# Antibody variants against a RimJ/RimL family protein N-acetyltransferase

The target was a RimJ/RimL family protein N-acetyltransferase: MTVHLEPWSADDLGLLHRLNAPEMTAHLGGPESDARVADRHQRYLTPGSGMFRVVLDGVVAGSAGFWAKQWRGEAVYEVGWSVLPECQGRGVAAAAAAAVLERARAAGGPRWVHAFPSVGNAASNAVCRKAGFTLLGEVSFEYPPGAFMRCNDWGVELGITP

The starting antibody Fv, numbered sequentially along each chain, was: VH: QVQLVQSGAEVKKPGASVKVSCKASGYTFTSYVINWVRQAPRQGLEWMGMIKPKKGTTRYAQKFKDRVTMTRDTSTSTVYMELSSLRSEDTAVYYCARGANHVGLLFAFAYWGQGTLVTVSS VL: DIVMTQTPLSLSVTPGQPASISCRSSESLVSRRGPFFLYWYLHKPGQPPQLLIYLIAVRASGVPDRFSGSGSGTDFTLKISRVEAEDVGVYYCMQDFNSTLTFGGGTKVEIK

In silico complex, binder last:
Amino acid sequence: MTVHLEPWSADDLGLLHRLNAPEMTAHLGGPESDARVADRHQRYLTPGSGMFRVVLDGVVAGSAGFWAKQWRGEAVYEVGWSVLPECQGRGVAAAAAAAVLERARAAGGPRWVHAFPSVGNAASNAVCRKAGFTLLGEVSFEYPPGAFMRCNDWGVELGITP
Amino acid sequence: QVQLVQSGAEVKKPGASVKVSCKASGYTFTSYVINWVRQAPRQGLEWMGMIKPKKGTTRYAQKFKDRVTMTRDTSTSTVYMELSSLRSEDTAVYYCARGANHVGLLFAFAYWGQGTLVTVSS
Amino acid sequence: DIVMTQTPLSLSVTPGQPASISCRSSESLVSRRGPFFLYWYLHKPGQPPQLLIYLIAVRASGVPDRFSGSGSGTDFTLKISRVEAEDVGVYYCMQDFNSTLTFGGGTKVEIK
């Protein structure tokens, strides 16, 4: 099994719509509108966005990436991933998260990477643990606009060699 | 050190076109997007669009998309912004800008050209 | 397009006193699915714009710590704890939430 990241492609709008399905977004406050998905696709196509398609054995399996975020007055990276249902349960998300961490380390800048899965998202919390994040605590985020969700704060300090 | 050096001021009549150049140095030209921002007298800043120099791919603000063309010459590390069908309200200082070095900070414009005044008058 | 509304339109400040500039967006600027940013720029006469703040609250390199940014959702603020003569100019917020960049209308800061 080979999992790797490729640059986001103009062909990936359909992938993004699939990842926007209700069952894929339950822990993110539900699906975005078609207009928001189209805007997000254009952002992912921009060079240096930090977003990638996830490829499993030559087949596109999902999305993963990192982006800058303000956290406690400092710049950090946030990471996220989403794996298509037919590719789930095979270690793809953990491999993608690890690959994103290596991309974030190579990019430099912020010293910390965080992931903020919903406390109820057992799969994503397990991925954080497998990818080497440390649980730092629980936080509350407004997302989508008008709604708050409880999330775990998982962190990795960049620049510390294992 | 990163530098963006723009062509000199231009005076144009309504209906004409103007082409402003921005020569980049001090970094790998094809690795970073160049943005164009303008400011008319007593007006705020306005983003016009951007160009990805490696393939020449562009994205334009809706207001300008029918009148603006951005191109580049990788052999001279230069981008160009051409604005056609000029009107008096296009009188402005035009800037090229590049984002900071961090991934995901494309529009944290840390590097700016010196500006090019384009005056449109009859 | 997302409209960024700045208040006040101008400020006249006694040197050494604080200043506060508000920026309000027409949509909530919240994303969990990739990058989005809120920025502050200073434009002094005769110079290109200067990046002050990115990521809502992070100071750009070389920017003094008397500048601070804050906010969330639709409401964002730039504060200058002690205004100095070199701080005179027009301040702009900017957003890149929906892949179309828009600036606020600007706030002129001057010394009285």

Each effect reflects how a computer model rated the interface, so structures and outcomes alike are predicted rather than measured.

## Step 1: light-chain p.Leu55Ile

Light-chain Leu55, which rested against target Ala68, Lys69 and Ala75 from CDR-L2, became isoleucine. Predicted binding was unchanged, and leucine stayed. Ile55 kept the first two contacts and traded Ala75 for Gln70, suggesting that this patch accepted another aliphatic shape of the same size.

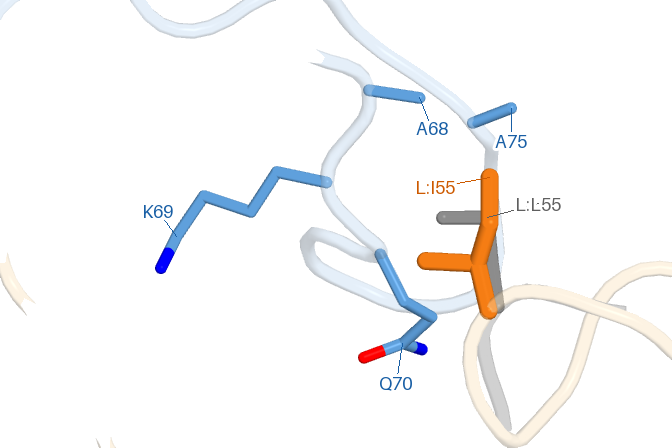
Light-chain p.Leu55Ile, with the old side chain in gray, the new one in orange, and target Ala68, Lys69, Gln70 and Ala75 in blue. Dashes in these pictures mark polar contacts in a single prediction; only those that persist from model to model count as bonds in the text.

## Step 2: light-chain p.Leu55Trp

The same leucine, lying on target Ala68, Lys69 and Ala75, was changed to tryptophan. Predicted affinity fell sharply, and the change was dropped. No reliable binding pose emerged, possibly because the indole ring was too bulky for a space that held leucine or isoleucine.

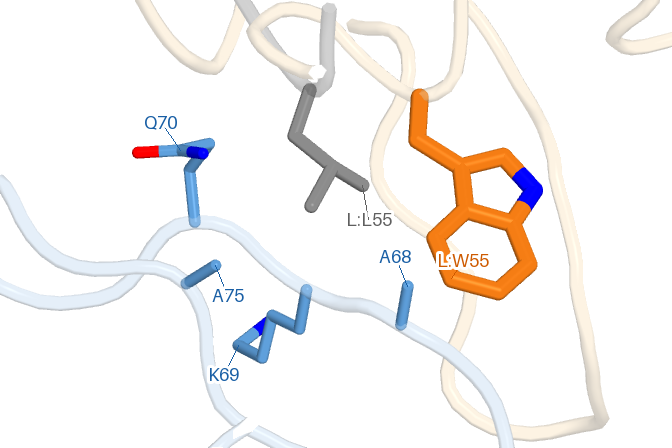
Light-chain p.Leu55Trp with target Ala68, Lys69, Gln70 and Ala75.

## Step 3: heavy-chain p.Leu106Phe

Phenylalanine replaced heavy-chain Leu106, a CDR-H3 residue touching target Gly48. The change was predicted to be neutral and was not kept. The ring met target Gln42 instead, while heavy-chain Leu105 reached target Thr46, apparently an even exchange.

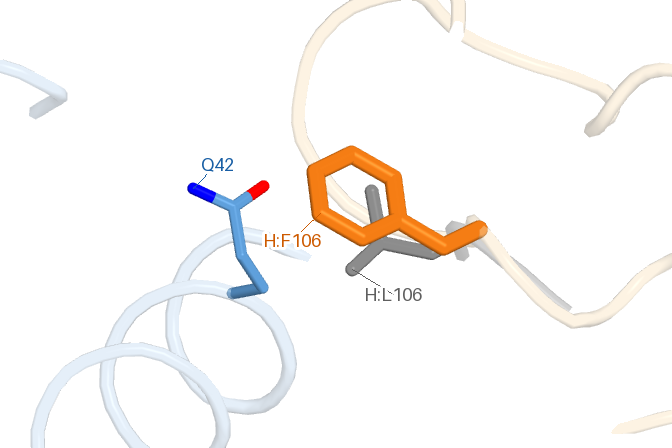
Heavy-chain p.Leu106Phe near target Gln42, with the old binder overlaid on the new pose.

## Step 4: light-chain p.Ser31Glu

Light-chain Ser31 in CDR-L1, which only grazed target Arg43 and Tyr143, became glutamate. Predicted binding was stronger, and this variant became the working design. Glu31 formed salt bridges with target Arg40 and Arg43, which probably outweighed repulsion from nearby target Glu32. The pose also shifted, and light-chain Arg32 engaged target Asn20 and Glu32 as light-chain Arg33 gave up some contacts.

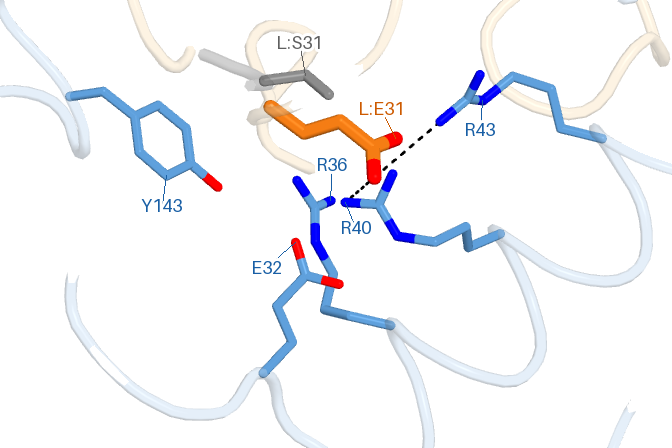
Light-chain p.Ser31Glu among target Glu32, Arg36, Arg40, Arg43 and Tyr143.

## Step 5: light-chain p.Arg32Gly and p.Phe97Ser

Glycine replaced light-chain Arg32, whose many contacts included a salt bridge to target Glu32 and hydrogen bonds to Asn20, Leu28 and Gly30. Serine replaced light-chain Phe97, which leaned on target Arg36 from CDR-L3. The pair was predicted to be strongly deleterious and was discarded. The antibody could not be placed with confidence. Loss of the arginine's network was a plausible cause, but neither change was tested alone.

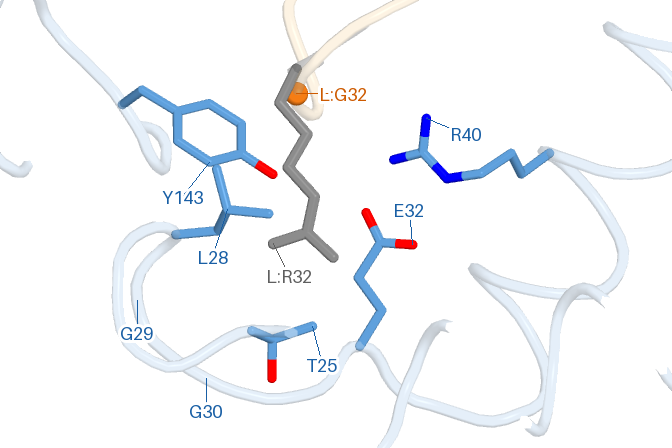
Light-chain p.Arg32Gly with target Thr25, Leu28, Gly30, Glu32, Arg40 and Tyr143.

## Step 6: light-chain p.Val58Thr

Light-chain Val58 in CDR-L2 sat against target Gln70 and Glu74 before becoming threonine. Predicted binding was much weaker, so valine stayed. Thr58 only brushed Gln70, and light-chain Leu55 lost target Ala75. Threonine resembles valine with a hydroxyl in place of one methyl, so the site probably favored a nonpolar surface.

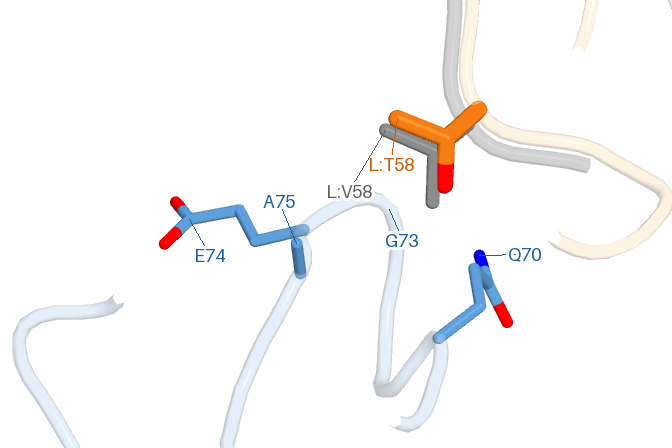
Light-chain p.Val58Thr beside target Gln70, Gly73, Glu74 and Ala75.

## Step 7: light-chain p.Ser28Ile and p.Phe97Val

Light-chain Ser28 in CDR-L1 became isoleucine, and Phe97 became valine. Both had touched target Arg36, the serine through a backbone hydrogen bond. Predicted binding was reduced, and neither change was kept. In a shifted pose, Ile28 met target Glu142 and Val97 had no consistent partner. Losing both contacts with Arg36 may have been responsible.

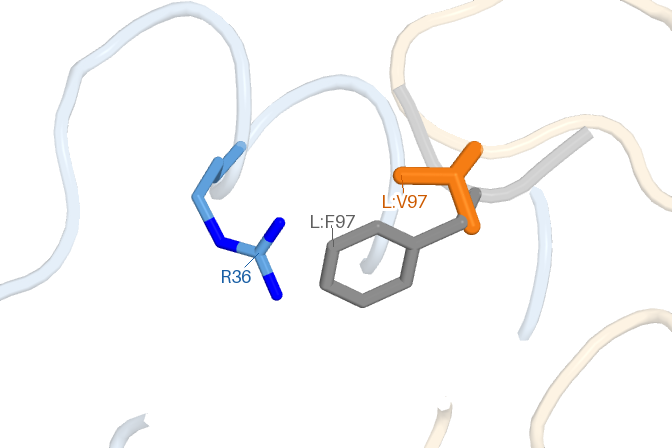
Light-chain p.Phe97Val near target Arg36, with the old binder overlaid on the new pose.

## Step 8: light-chain p.Glu31Asp and p.Gly34Val

Aspartate replaced light-chain Glu31, the partner of target Arg40 and Arg43, and valine replaced light-chain Gly34, which skimmed target Arg43, Trp67, Ala68 and Lys69. Together they were predicted to weaken binding and were dropped. Asp31 kept both salt bridges and added one with target Arg36, but light-chain Phe36 and Phe37 lost contacts. The shorter acid or the added bulk may have disturbed CDR-L1.

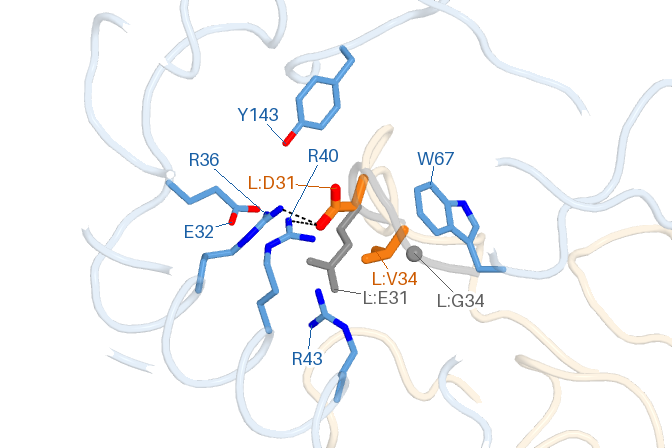
Light-chain p.Glu31Asp and p.Gly34Val with target Glu32, Arg36, Arg40, Arg43 and Trp67.

## Step 9: heavy-chain p.His102Pro

Heavy-chain His102 in CDR-H3, which had no lasting contact with the target, became proline. Predicted affinity rose greatly, and the change entered the working design. Pro102 scarcely reached target Gly48 and Ala107, yet heavy-chain Met50, Thr57 and Asn101 gained contacts with target Thr46, Pro47 and Tyr77, respectively. Proline restricts the backbone, so it may have held the loop in a shape that seated the heavy chain better.

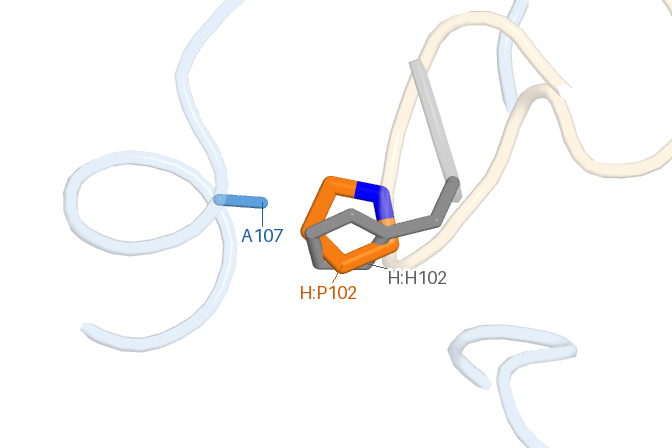
Heavy-chain p.His102Pro near target Ala107.

## Step 10: light-chain p.Phe36Thr

Threonine replaced light-chain Phe36, a CDR-L1 residue lying against target Lys69 and Gln70. The change was predicted to be deleterious and was set aside. Thr36 found no stable contact, presumably being too short to reach the surface the ring had covered.

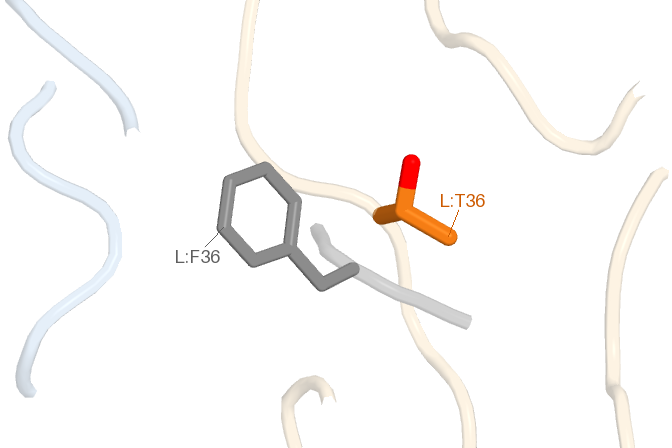
Light-chain p.Phe36Thr, with the old binder overlaid on the new pose and no target residue close enough to draw.

## Step 11: heavy-chain p.Lys52Ser and light-chain p.Phe37Ser

Serine replaced both heavy-chain Lys52 in CDR-H2, which touched target Pro47, and light-chain Phe37 in CDR-L1, which touched target Arg43. Predicted binding improved, and both changes joined the working design. Ser52 still met Pro47, whereas Ser37 had no regular partner. Heavy-chain Arg59 now lay against target Arg43 and hydrogen-bonded to Thr46. Smaller side chains may have made room for this, although neither change could be credited alone.

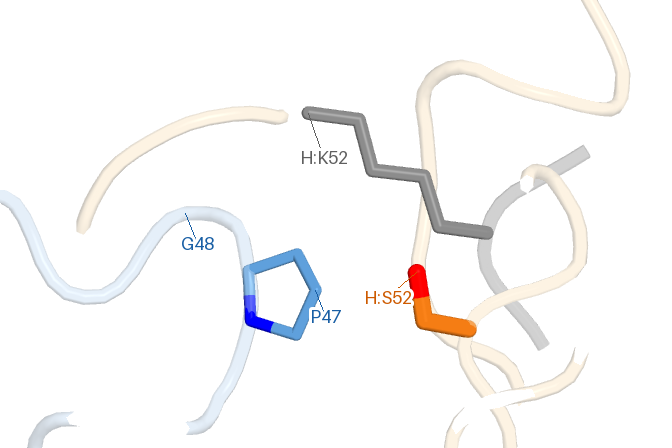
Heavy-chain p.Lys52Ser beside target Pro47 and Gly48.

## Step 12: light-chain p.Arg33Lys

Lysine replaced light-chain Arg33 in CDR-L1, which hydrogen-bonded to target Asn20, Gly30, Tyr44 and Tyr143 and touched Thr25, Leu28 and Glu32. Predicted affinity held about level, and arginine stayed. Lys33 rested on target Leu28 and Trp67, while light-chain Arg32 gained hydrogen bonds to the target backbone at Leu28 and Gly30, perhaps compensating.

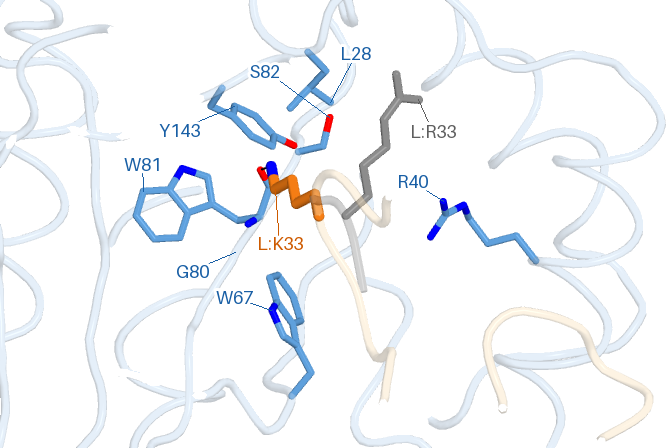
Light-chain p.Arg33Lys with target Leu28, Arg40, Trp67 and Tyr143.

## Step 13: light-chain p.Arg33Asn and p.Phe97Leu

Light-chain Arg33, with that same network, became asparagine. Light-chain Phe97, which lay on target Arg36 and bonded through its backbone to Arg36 and Arg43, became leucine. The pair was predicted to be neutral and was not adopted. Asn33 touched target Trp67 and made a backbone hydrogen bond to Arg43, while Leu97 hardly reached Arg36. New hydrogen bonds from heavy-chain Arg59 and Asn101 may have offset the losses.

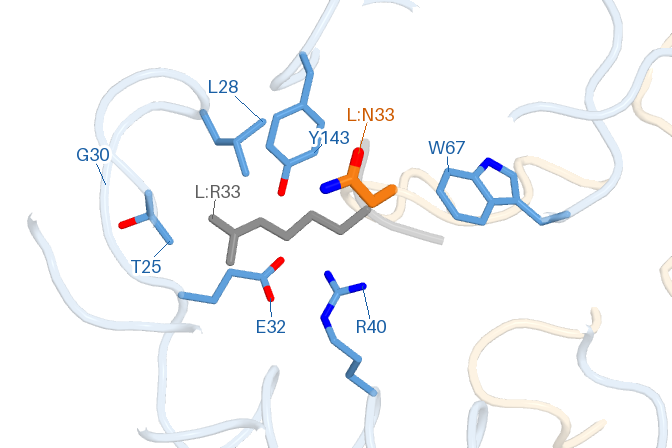
Light-chain p.Arg33Asn with target Thr25, Leu28, Gly30, Glu32, Trp67 and Tyr143.

## Step 14: light-chain p.Tyr54Leu

Light-chain Tyr54, a framework residue in faint contact with target Ala75, became leucine. Predicted binding was essentially unchanged, and tyrosine remained. Leu54 made no persistent contact, suggesting that this position contributed little.

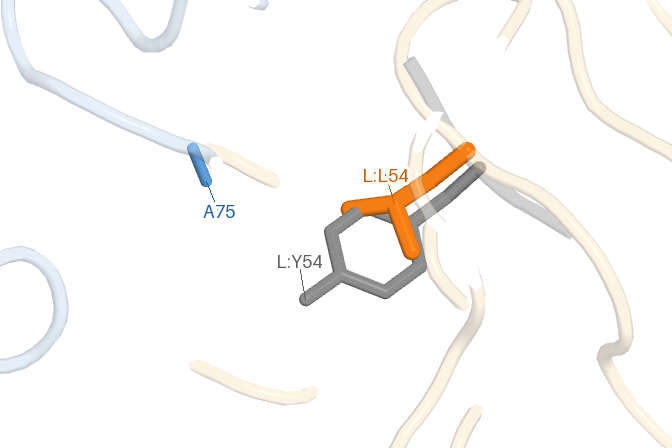
Light-chain p.Tyr54Leu near target Ala75.

## Step 15: heavy-chain p.Ser52Ile and light-chain p.Phe97Asp

Isoleucine replaced heavy-chain Ser52 beside target Pro47, and aspartate replaced light-chain Phe97 beside target Arg36 and Arg43. Predicted affinity fell steeply, and both were rejected. Ile52 still touched Pro47, but heavy-chain Thr57 no longer did. Asp97 only grazed Arg43 and formed no salt bridge, so nearby arginines did not guarantee an acid a partner. Crowding in CDR-H2, loss of the ring, or both could have caused the fall.

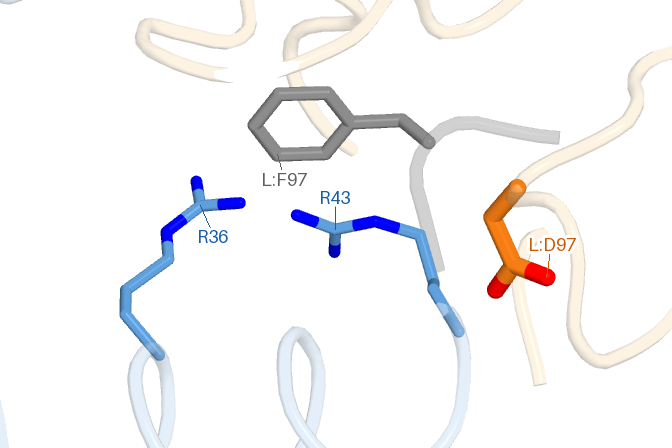
Light-chain p.Phe97Asp with target Arg36 and Arg43.

## Step 16: light-chain p.Ser99Thr

Light-chain Ser99 in CDR-L3, hydrogen-bonded to target Asp39 through backbone and side chain, became threonine. This was predicted to be neutral, and serine stayed. Thr99 preserved both bonds, probably because it also offered a hydroxyl.

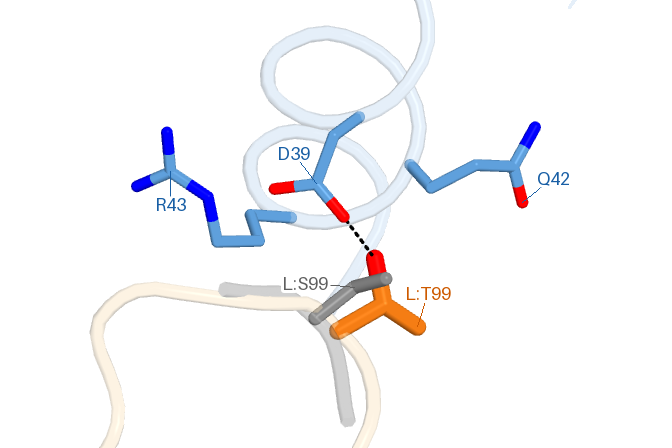
Light-chain p.Ser99Thr with target Asp39, Gln42 and Arg43.

## Step 17: light-chain p.Phe97Tyr

Tyrosine replaced light-chain Phe97, which rested on target Arg36 with backbone hydrogen bonds to Arg36 and Arg43. Predicted binding was unchanged, so the working design kept phenylalanine. Tyr97 reproduced all of these contacts, and its hydroxyl seemed to add little.

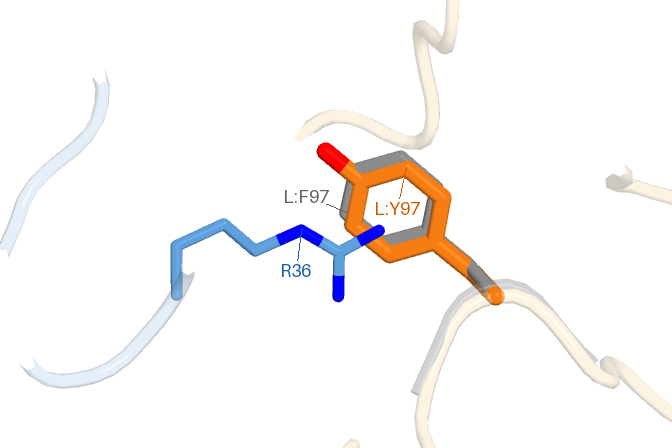
Light-chain p.Phe97Tyr beside target Arg36.

## The final design

The best design carried light-chain p.Ser31Glu and p.Phe37Ser with heavy-chain p.Lys52Ser and p.His102Pro, and its predicted binding was far stronger than that of the start.

Its sequence was: VH: QVQLVQSGAEVKKPGASVKVSCKASGYTFTSYVINWVRQAPRQGLEWMGMISPKKGTTRYAQKFKDRVTMTRDTSTSTVYMELSSLRSEDTAVYYCARGANPVGLLFAFAYWGQGTLVTVSS VL: DIVMTQTPLSLSVTPGQPASISCRSSESLVERRGPFSLYWYLHKPGQPPQLLIYLIAVRASGVPDRFSGSGSGTDFTLKISRVEAEDVGVYYCMQDFNSTLTFGGGTKVEIK

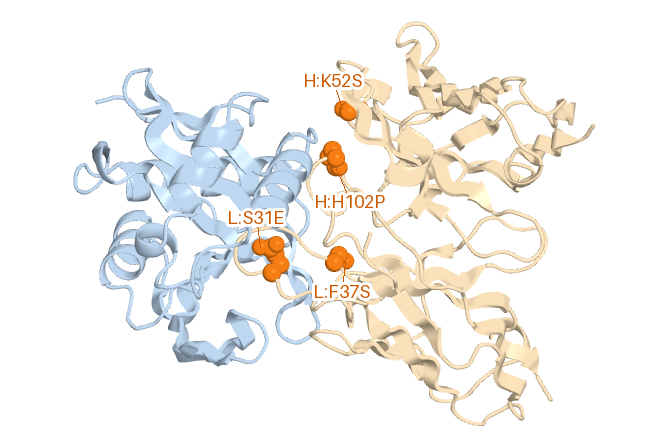
The final complex, with the target in pale blue, the binder in pale orange and side chains that differ from the start as orange spheres.

## What the predictions favored

At the target helix bearing Arg36, Arg40 and Arg43, the predictions favored glutamate at light-chain position 31, which finally paired with all three. Nearby, phenylalanine or tyrosine suited light-chain position 97, and serine or threonine at 99 satisfied target Asp39. Light-chain Arg32 ended in a salt bridge with target Glu78 and seemed worth preserving, though it was never changed alone. Light-chain Arg33 was replaceable despite its many contacts.

Against the target strands around Ala68, Gln70 and Ala75, the predictions favored nonpolar light-chain residues: leucine or isoleucine at 55, valine at 58 and phenylalanine at 36, although the last was not among the final contacts. In the heavy chain, which covered target Thr46 to Gly48, they favored proline at 102, probably for loop shape, and serine at 52 in combination with light-chain Ser37.

The clearest light-chain choices to avoid were tryptophan at 55 and threonine at 58 or 36. Serine, valine and aspartate at light-chain position 97, and Asp31 with Val34 in the same chain, also accompanied weaker predicted binding, but were tried only in paired changes, leaving their individual effects uncertain.